# Side-chain recognition between a minibinder and the UPF0316 protein GX510_06950

Target, the UPF0316 protein GX510_06950 from Bacillota: MTFVLEYFLIFLARVVDVSLSTFRMLLVVKGRKYPAACIGFVEASIYIAALTRVLRNMDDPLKIVAYGLGFATGTILGSLLEEKVALGLATVEVVPQDGRETELETRLREAGFGVTVLAGRGLRGQRPVLMLSCDRKSIPAVDEIIRDVAPDSFVTILETRGIRGGVIPYRKAK

Starting minibinder, 73 residues: SEIEWKFHARLGAHLLLMDAQNVRLREGPGSPEARERIRIFEDHIREAAKGADSLADYYVLAEFFLNLAELQQ

The predicted pose of the binder on its target:
Amino acid sequence: MTFVLEYFLIFLARVVDVSLSTFRMLLVVKGRKYPAACIGFVEASIYIAALTRVLRNMDDPLKIVAYGLGFATGTILGSLLEEKVALGLATVEVVPQDGRETELETRLREAGFGVTVLAGRGLRGQRPVLMLSCDRKSIPAVDEIIRDVAPDSFVTILETRGIRGGVIPYRKAK
Amino acid sequence: SEIEWKFHARLGAHLLLMDAQNVRLREGPGSPEARERIRIFEDHIREAAKGADSLADYYVLAEFFLNLAELQQ
Repeated sequence: MTFVLEYFLIFLARVVDVSLSTFRMLLVVKGRKYPAACIGFVEASIYIAALTRVLRNMDDPLKIVAYGLGFATGTILGSLLEEKVALGLATVEVVPQDGRETELETRLREAGFGVTVLAGRGLRGQRPVLMLSCDRKSIPAVDEIIRDVAPDSFVTILETRGIRGGVIPYRKAK
Repeated sequence: SEIEWKFHARLGAHLLLMDAQNVRLREGPGSPEARERIRIFEDHIREAAKGADSLADYYVLAEFFLNLAELQQ
């Protein structure tokens, strides 16, 4: 029983450590240096504690297996955490089918999204580009509206970390 | 005492890896800052490898060298 608890603690520490690594990198991408540093300190402490437990019995291959399984599980959970937290802005660019740009613009604005219309050029002449910024969590709702109104539209989704002095479509309540 | 040495070596390696990852994400993989931090990390883990003497040590070092390879892409 005591050995099972030790293997579980090594596994759990690695799961937490690797999950925190993913969260730290998300904070770095978003430019949050000081929170990322704090998470990094906890991550490193947990990692070394788990490693110290492995080193106490160097001939025990089950501790090494627990260590590796914790890494694999933590990688999966970290990816799931990233999806669930959705810490950033996304920029959605839509090139709608002919005749649908006004309807799509109206529907998106009615749903609460700030839409900017840009003049664009394509193979068949001038084509407007609808550009909006939203939370990453709102992308499914945006995509549903696009599929309902103009299903053949070309859609590009960009991850936005935040900018200063650049062109960022502001959310506009309509 | 051996645990103390290995603790410092592993903690240093982990911190340097995290710093290299952070700088690479912030400045880009080809930036001079990222390349310098990757080199510092590489030098540290190669020096730490000289003291490796157990299966656990080799597992930990293999993980660090895999991370180094990832950073160098």

The site lay mainly on target helices. Helix 1 of the binder ran from a nonpolar patch (target Ala44, Tyr47, Ile48 and Leu51) past target Arg24 to target Met25 and Val29. Helix 3 met target Leu51, Ile64, Tyr67 and Arg14. All structures and binding effects described here were computed rather than measured. Each variant was built from and compared with the current lead, the best design up to that point.

## The charged contacts and their surroundings

Glu63Asp, in binder helix 3, greatly weakened predicted binding. The glutamate had formed a salt bridge with target Arg14 and a hydrogen bond with target Tyr67. The variant could not be placed reliably on the target, so its contacts were unknown. Aspartate keeps the charge but is one methylene shorter, which suggested that the carboxylate needed the full reach of glutamate.

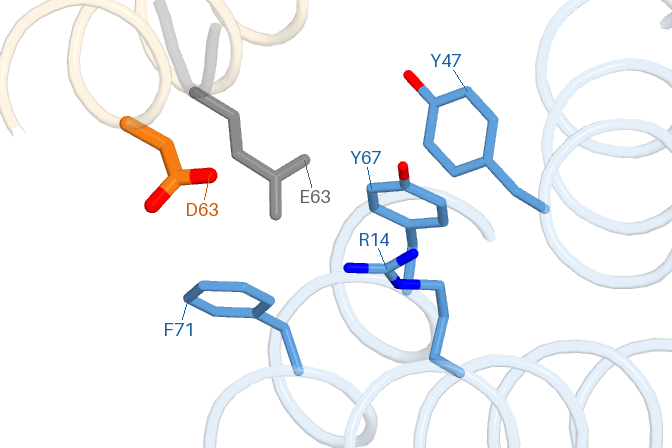
Glu63Asp beside target Arg14, Tyr47, Tyr67 and Phe71, with the old side chain gray, the new one orange and target residues blue. Only one of the repeated predictions is pictured each time, with dashes for its possible hydrogen bonds; only those that persist from model to model count as bonds in the text.

Met18Tyr with Tyr59Trp, compared with the current lead, was predicted to reduce affinity sharply. Binder Met18 in helix 1 had rested against target Arg24, Gly40 and Glu43, and binder Tyr59 in helix 3 against target Ile64. No dependable complex emerged. Both replacements added bulk, and either might have held its helix away from the target.

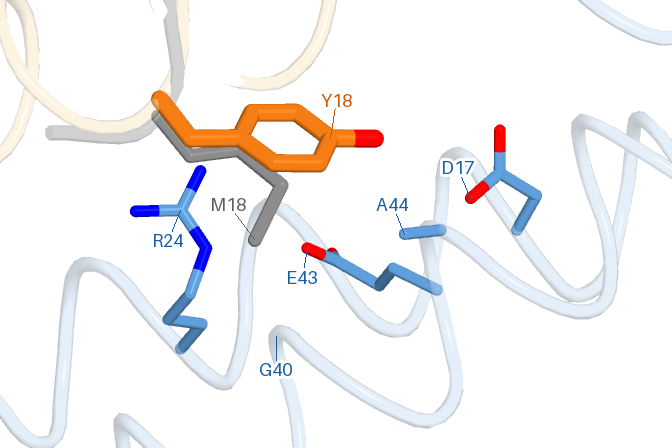
Met18Tyr among target Asp17, Arg24, Gly40, Glu43 and Ala44.

Met18Tyr paired with Asn22Val amounted to a heavy loss for modelled binding. Binder Asn22, a turn beyond Met18, had hydrogen-bonded to target Arg24 and touched target Val28. A valine side chain cannot make that bond, and the tyrosine may again have fitted poorly. With the variant's position uncertain, neither explanation could be singled out.

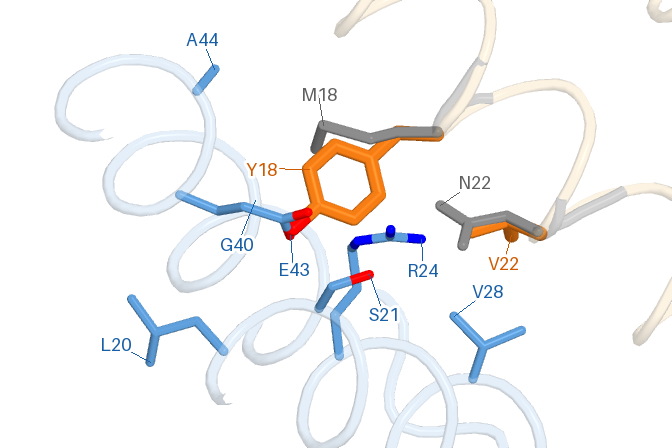
Met18Tyr and Asn22Val, laid onto the earlier design's pose, near target Arg24, Val28, Gly40, Glu43 and Ala44.

## The nonpolar patch and its edges

Introduced together, Lys6Val and Ser54Trp gave a severely compromised predicted affinity. Binder Lys6 in helix 1 had made no consistent contact, and binder Ser54, in a loop, had only grazed target Met58. Such sparse contacts did not explain the result, and the variant had no trustworthy placement. Valine's modest helix propensity or tryptophan's size may have contributed.

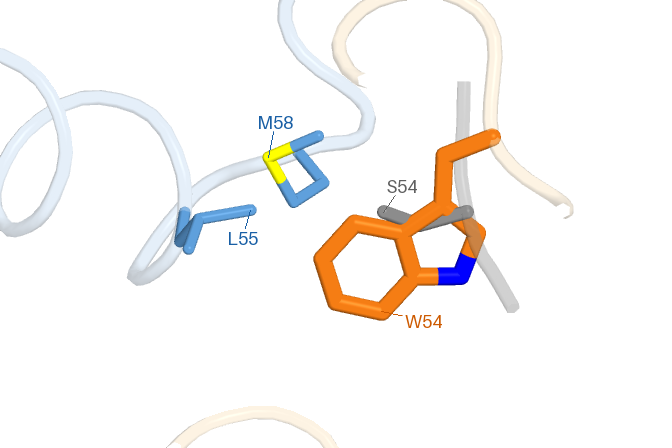
Ser54Trp beside target Leu55 and Met58.

For Leu11Val with Glu63Gly, computed affinity worsened greatly. Binder Leu11 in helix 1 had lain against target Ile48, while binder Glu63 had engaged target Arg14 and Tyr67. The new arrangement was unresolved. Glycine removed the carboxylate and may have loosened helix 3, a plausible cause of the loss, although the shorter valine could have shared in it.

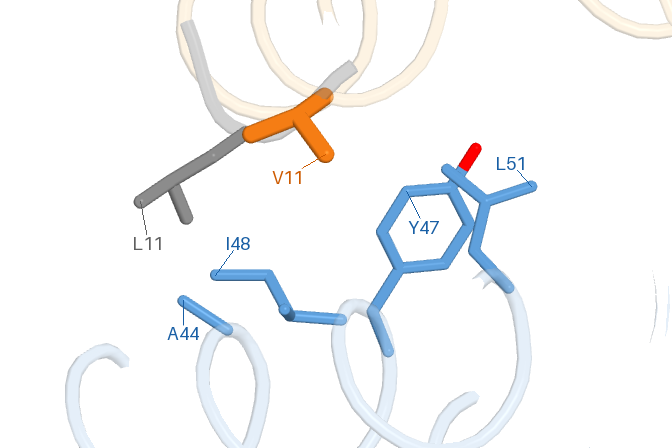
Leu11Val facing target Ala44, Tyr47, Ile48 and Leu51.

Leu55Ala, early in binder helix 3, weakened predicted binding. The leucine had packed against target Ile64, and the alanine variant yielded no convincing complex. Trimming the side chain to a methyl group probably left less nonpolar surface buried at this end of the helix.

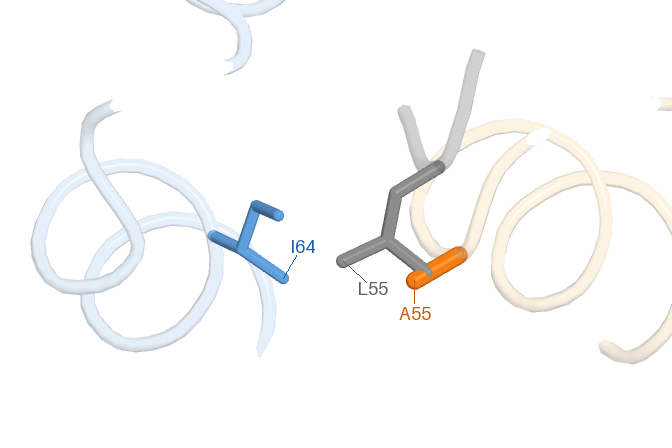
The binder's Leu55Ala beside target Ile64.

## Around target Arg24 and Arg14

Gln21Phe with Tyr59Phe was predicted to leave affinity far below that of the current lead. Binder Gln21 in helix 1 had hydrogen-bonded to target Arg24 and leaned on target Met25, while binder Tyr59 had covered target Ile64. One replacement exchanged an amide for a large ring, and the other removed only a hydroxyl. The first seemed more disruptive, but no reliable structure was available to confirm this.

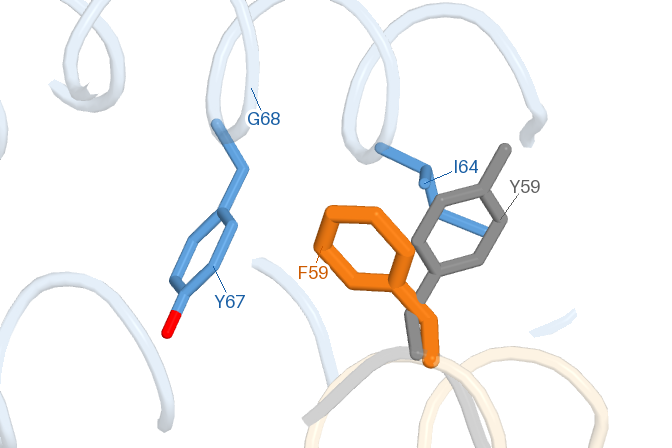
Tyr59Phe, laid onto the earlier design's pose, near target Ile64, Tyr67 and Gly68.

Met18Ile on its own was a large loss for modelled binding. The methionine's fit against target Arg24, Gly40 and Glu43 gave way to an uncertain placement. Isoleucine is similarly sized and also nonpolar, but it branches next to the backbone. Shape therefore appeared to matter here: a flexible, unbranched chain can settle into the shallow space beside a glycine.

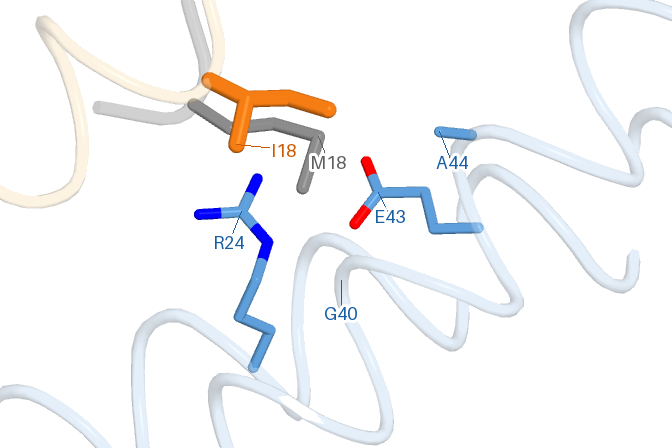
Met18Ile against target Arg24, Gly40, Glu43 and Ala44.

Placed in binder helix 1, Met18Gln and Asn22Thr gave a much poorer computed affinity. Both original residues had contacted target Arg24, and the contacts of their successors could not be established. Glutamine roughly keeps methionine's length but is far more polar, whereas threonine holds its oxygen closer to the backbone than asparagine does. Either difference could have spoiled the fit around the arginine.

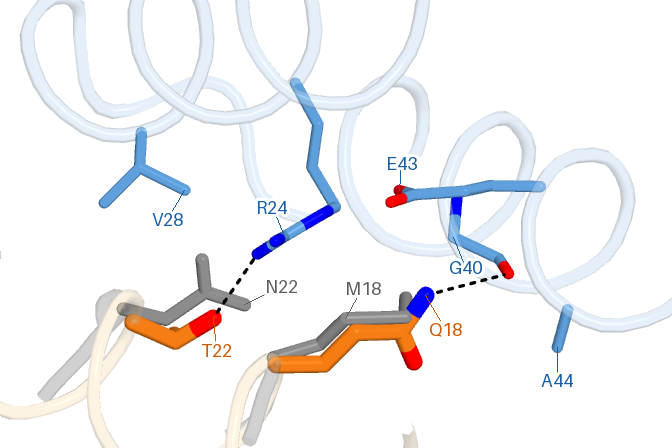
Met18Gln and Asn22Thr with target Arg24, Val28, Gly40, Glu43 and Ala44.

With Glu63Gln, predicted affinity worsened. Glutamine retains the reach of glutamate and can hydrogen-bond, but it cannot reproduce the salt bridge to target Arg14, and the variant's bound position was doubtful. Taken with the aspartate result, this suggested that binder position 63 needed both length and negative charge.

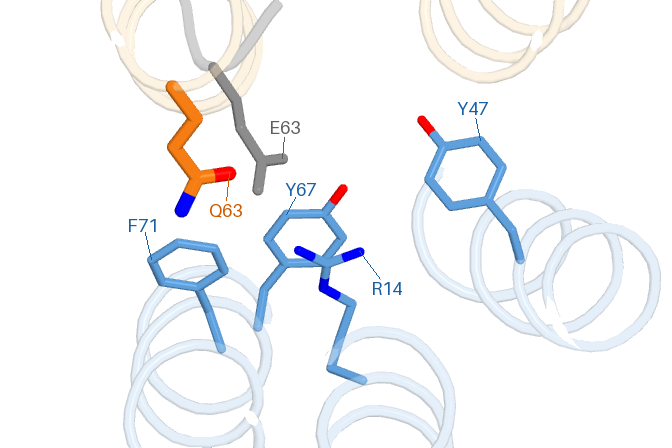
Glu63Gln beside target Arg14, Tyr47, Tyr67 and Phe71.

His14Arg with Asn22Trp, both in binder helix 1, strongly weakened modelled binding. The histidine had sat against target Ala44 and Tyr47, and the asparagine had bonded to target Arg24. No well-defined complex resulted. A long cationic side chain near target Arg24 might have been repelled, or the tryptophan might have been too bulky a substitute for a small hydrogen-bond acceptor.

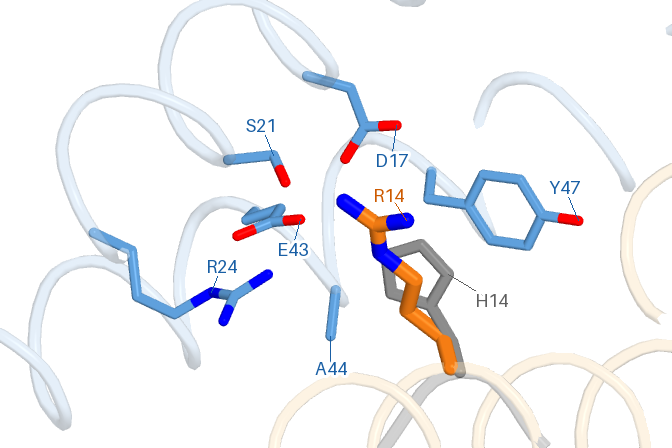
The binder's His14Arg, laid onto the earlier design's pose, near target Asp17, Ser21, Arg24, Glu43, Ala44 and Tyr47.

## Along the face of helix 1

Arg10Tyr, compared with the current lead, was predicted to enhance affinity. The binder's arginine had packed against target Leu51, and the tyrosine kept that contact while extending to target Leu55. Farther along the helix, binder Leu25 gained contact with target Val28. An aromatic ring probably suited the target leucines better than a charged group that is costly to withdraw from water. This variant became the current lead.

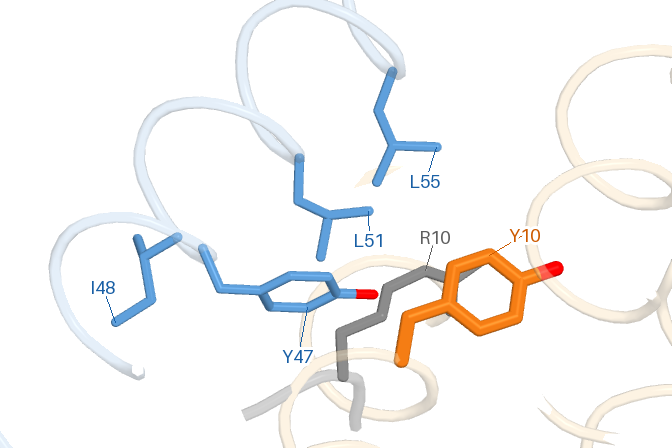
Arg10Tyr facing target Tyr47, Ile48, Leu51 and Leu55.

Gln21Phe, now made alone, represented a major loss for predicted binding. The glutamine had joined a hydrogen bond to target Arg24 with packing against target Met25, whereas the variant could not be positioned with any assurance. Phenylalanine might suit a methionine, but it offers no comparable hydrogen bond and may have crowded the site. In this background, the damage did not require Tyr59Phe.

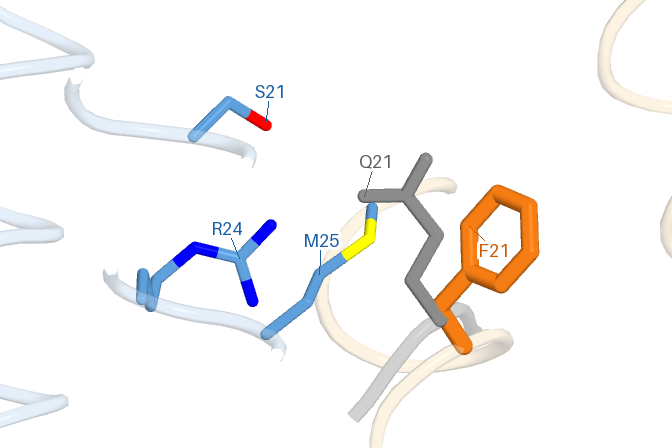
Gln21Phe beside target Ser21, Arg24 and Met25.

Introduced into the binder together, Ile3Phe and Leu11Ala gave an improved computed affinity. Near the start of helix 1, the isoleucine had merely brushed target Leu55, while the phenylalanine lay against target Thr52, Leu55 and Arg56. At binder position 11, packing against target Ile48 dwindled to glancing contact with target Tyr47, Ile48 and Leu51. Binder Phe7 also lost contact with target Leu51, and binder His14 lost a hydrogen bond to target Glu43.

The broad ring may have outweighed these losses, or the alanine may have let the helix settle differently. Their effects were not separated, and both were carried forward.

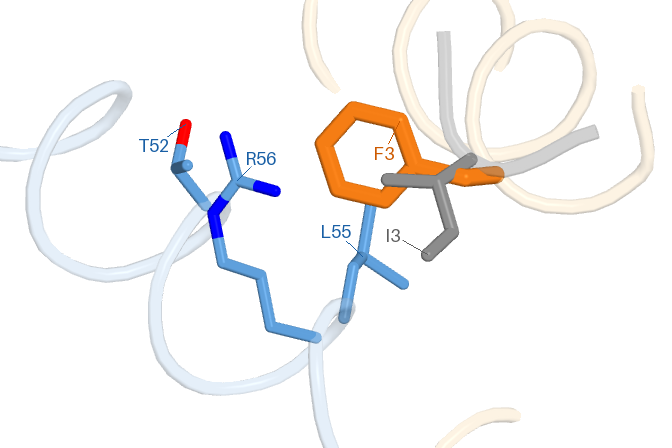
Ile3Phe against target Thr52, Leu55 and Arg56.

## Around target Val28, Met58 and Tyr67

For Asn22His with Asp57Leu, predicted affinity fell steeply. The histidine lost the asparagine's hydrogen bond to target Arg24 and only skimmed target Val28. In helix 3, the leucine packed against target Met58, which the aspartate had scarcely reached. Meanwhile, binder Phe3 parted from target Arg56, and binder Tyr10 from target Leu55. The added nonpolar contact apparently could not offset these losses, and neither replacement was kept.

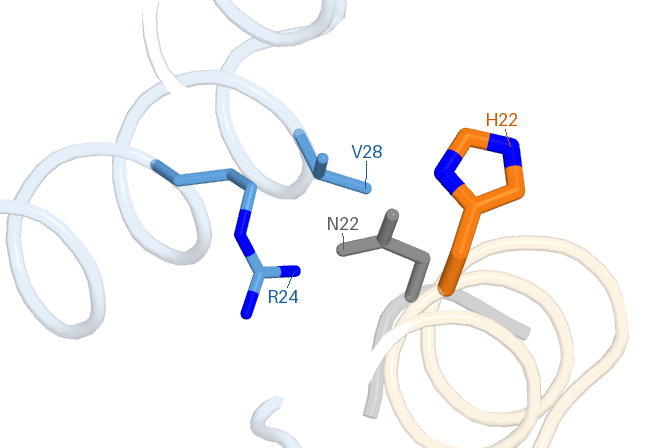
Asn22His beside target Arg24 and Val28.

Arg26Glu with Val60Ile improved modelled binding. Late in binder helix 1, the glutamate rested on target Val28, which the arginine had touched only lightly. In helix 3, the isoleucine met target Tyr67 just as the valine had. Its extra carbon may have filled space more snugly, and the charge reversal may have suited the neighborhood of target Arg24, although no salt bridge appeared there. Neither could be credited alone, and both entered the current lead.

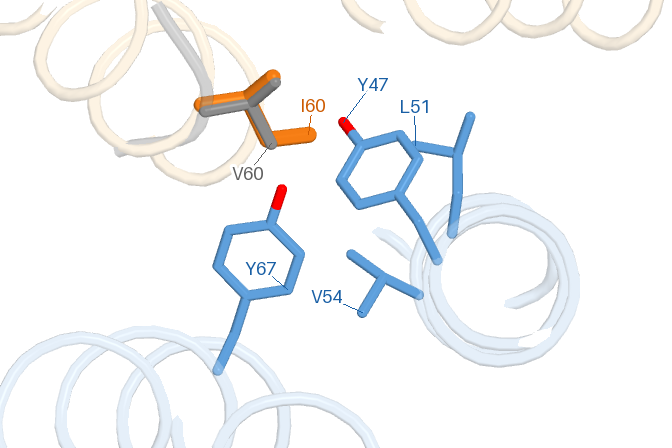
Val60Ile among target Tyr47, Leu51, Val54 and Tyr67.

Lys6Leu with the reversion Ile60Val was predicted to reduce affinity greatly relative to the current lead. Binder Lys6 by then lay against target Leu55 and Met58, and the leucine did likewise. The valine retained contact with target Tyr67, and binder Tyr59 gained contact with target Gly68. The contacts thus left the decline unexplained. Looser packing at position 60 or loss of the lysine's charge could have contributed, and the current lead stood.

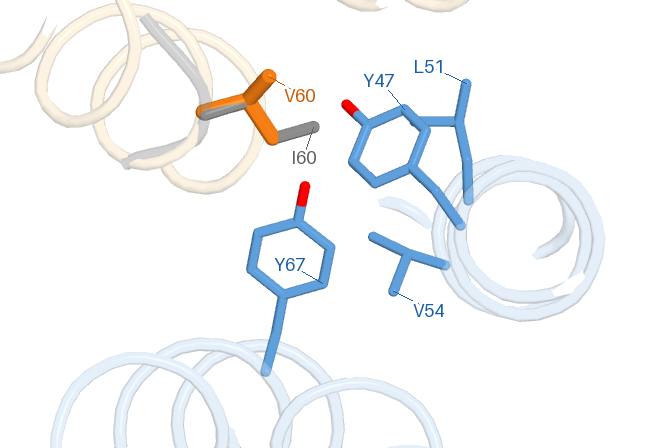
Ile60Val among target Tyr47, Leu51, Val54 and Tyr67.

## The interface as a whole

The best design overall had this sequence: SEFEWKFHAYAGAHLLLMDAQNVRLEEGPGSPEARERIRIFEDHIREAAKGADSLADYYILAEFFLNLAELQQ

It carried Ile3Phe, Arg10Tyr, Leu11Ala, Arg26Glu and Val60Ile. Its interface was modelled with confidence, and its predicted binding was far better than that of the starting design.

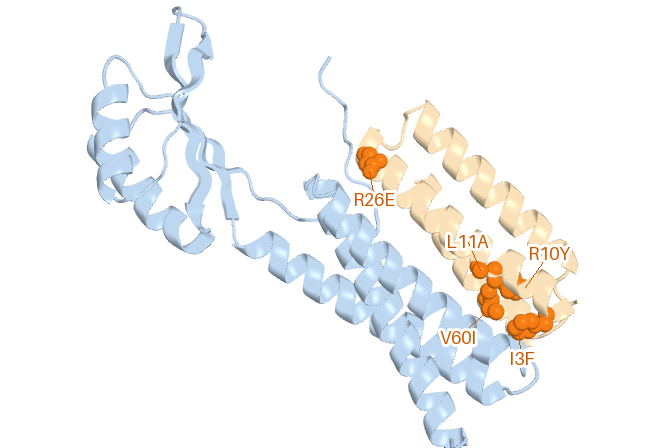
The final complex, with the target pale blue, the binder pale orange and side chains that differ from the start as orange spheres.

The predictions favored aromatic residues at binder positions 3, 7 and 10, spread over target Ile48, Leu51, Leu55 and Arg56, with room for alanine at position 11. Of these, only Tyr10 was assessed in isolation. On helix 3, the favored design set Leu55 and Tyr59 against target Ile64 and Ile60 against target Tyr67. On helix 1, it retained Lys6 and His14, with Leu25 and Glu26 beside target Val28.

Around the target's arginines, the predictions favored a precise fit: binder Glu63, long and negative, for target Arg14, and flexible Met18 with the amides of Gln21 and Asn22 for target Arg24. They argued against shortening or neutralizing binder Glu63, trimming binder Leu55, and placing a branched isoleucine at position 18 or a phenylalanine at position 21. They also discouraged replacing binder Asn22, although that evidence came only from paired replacements.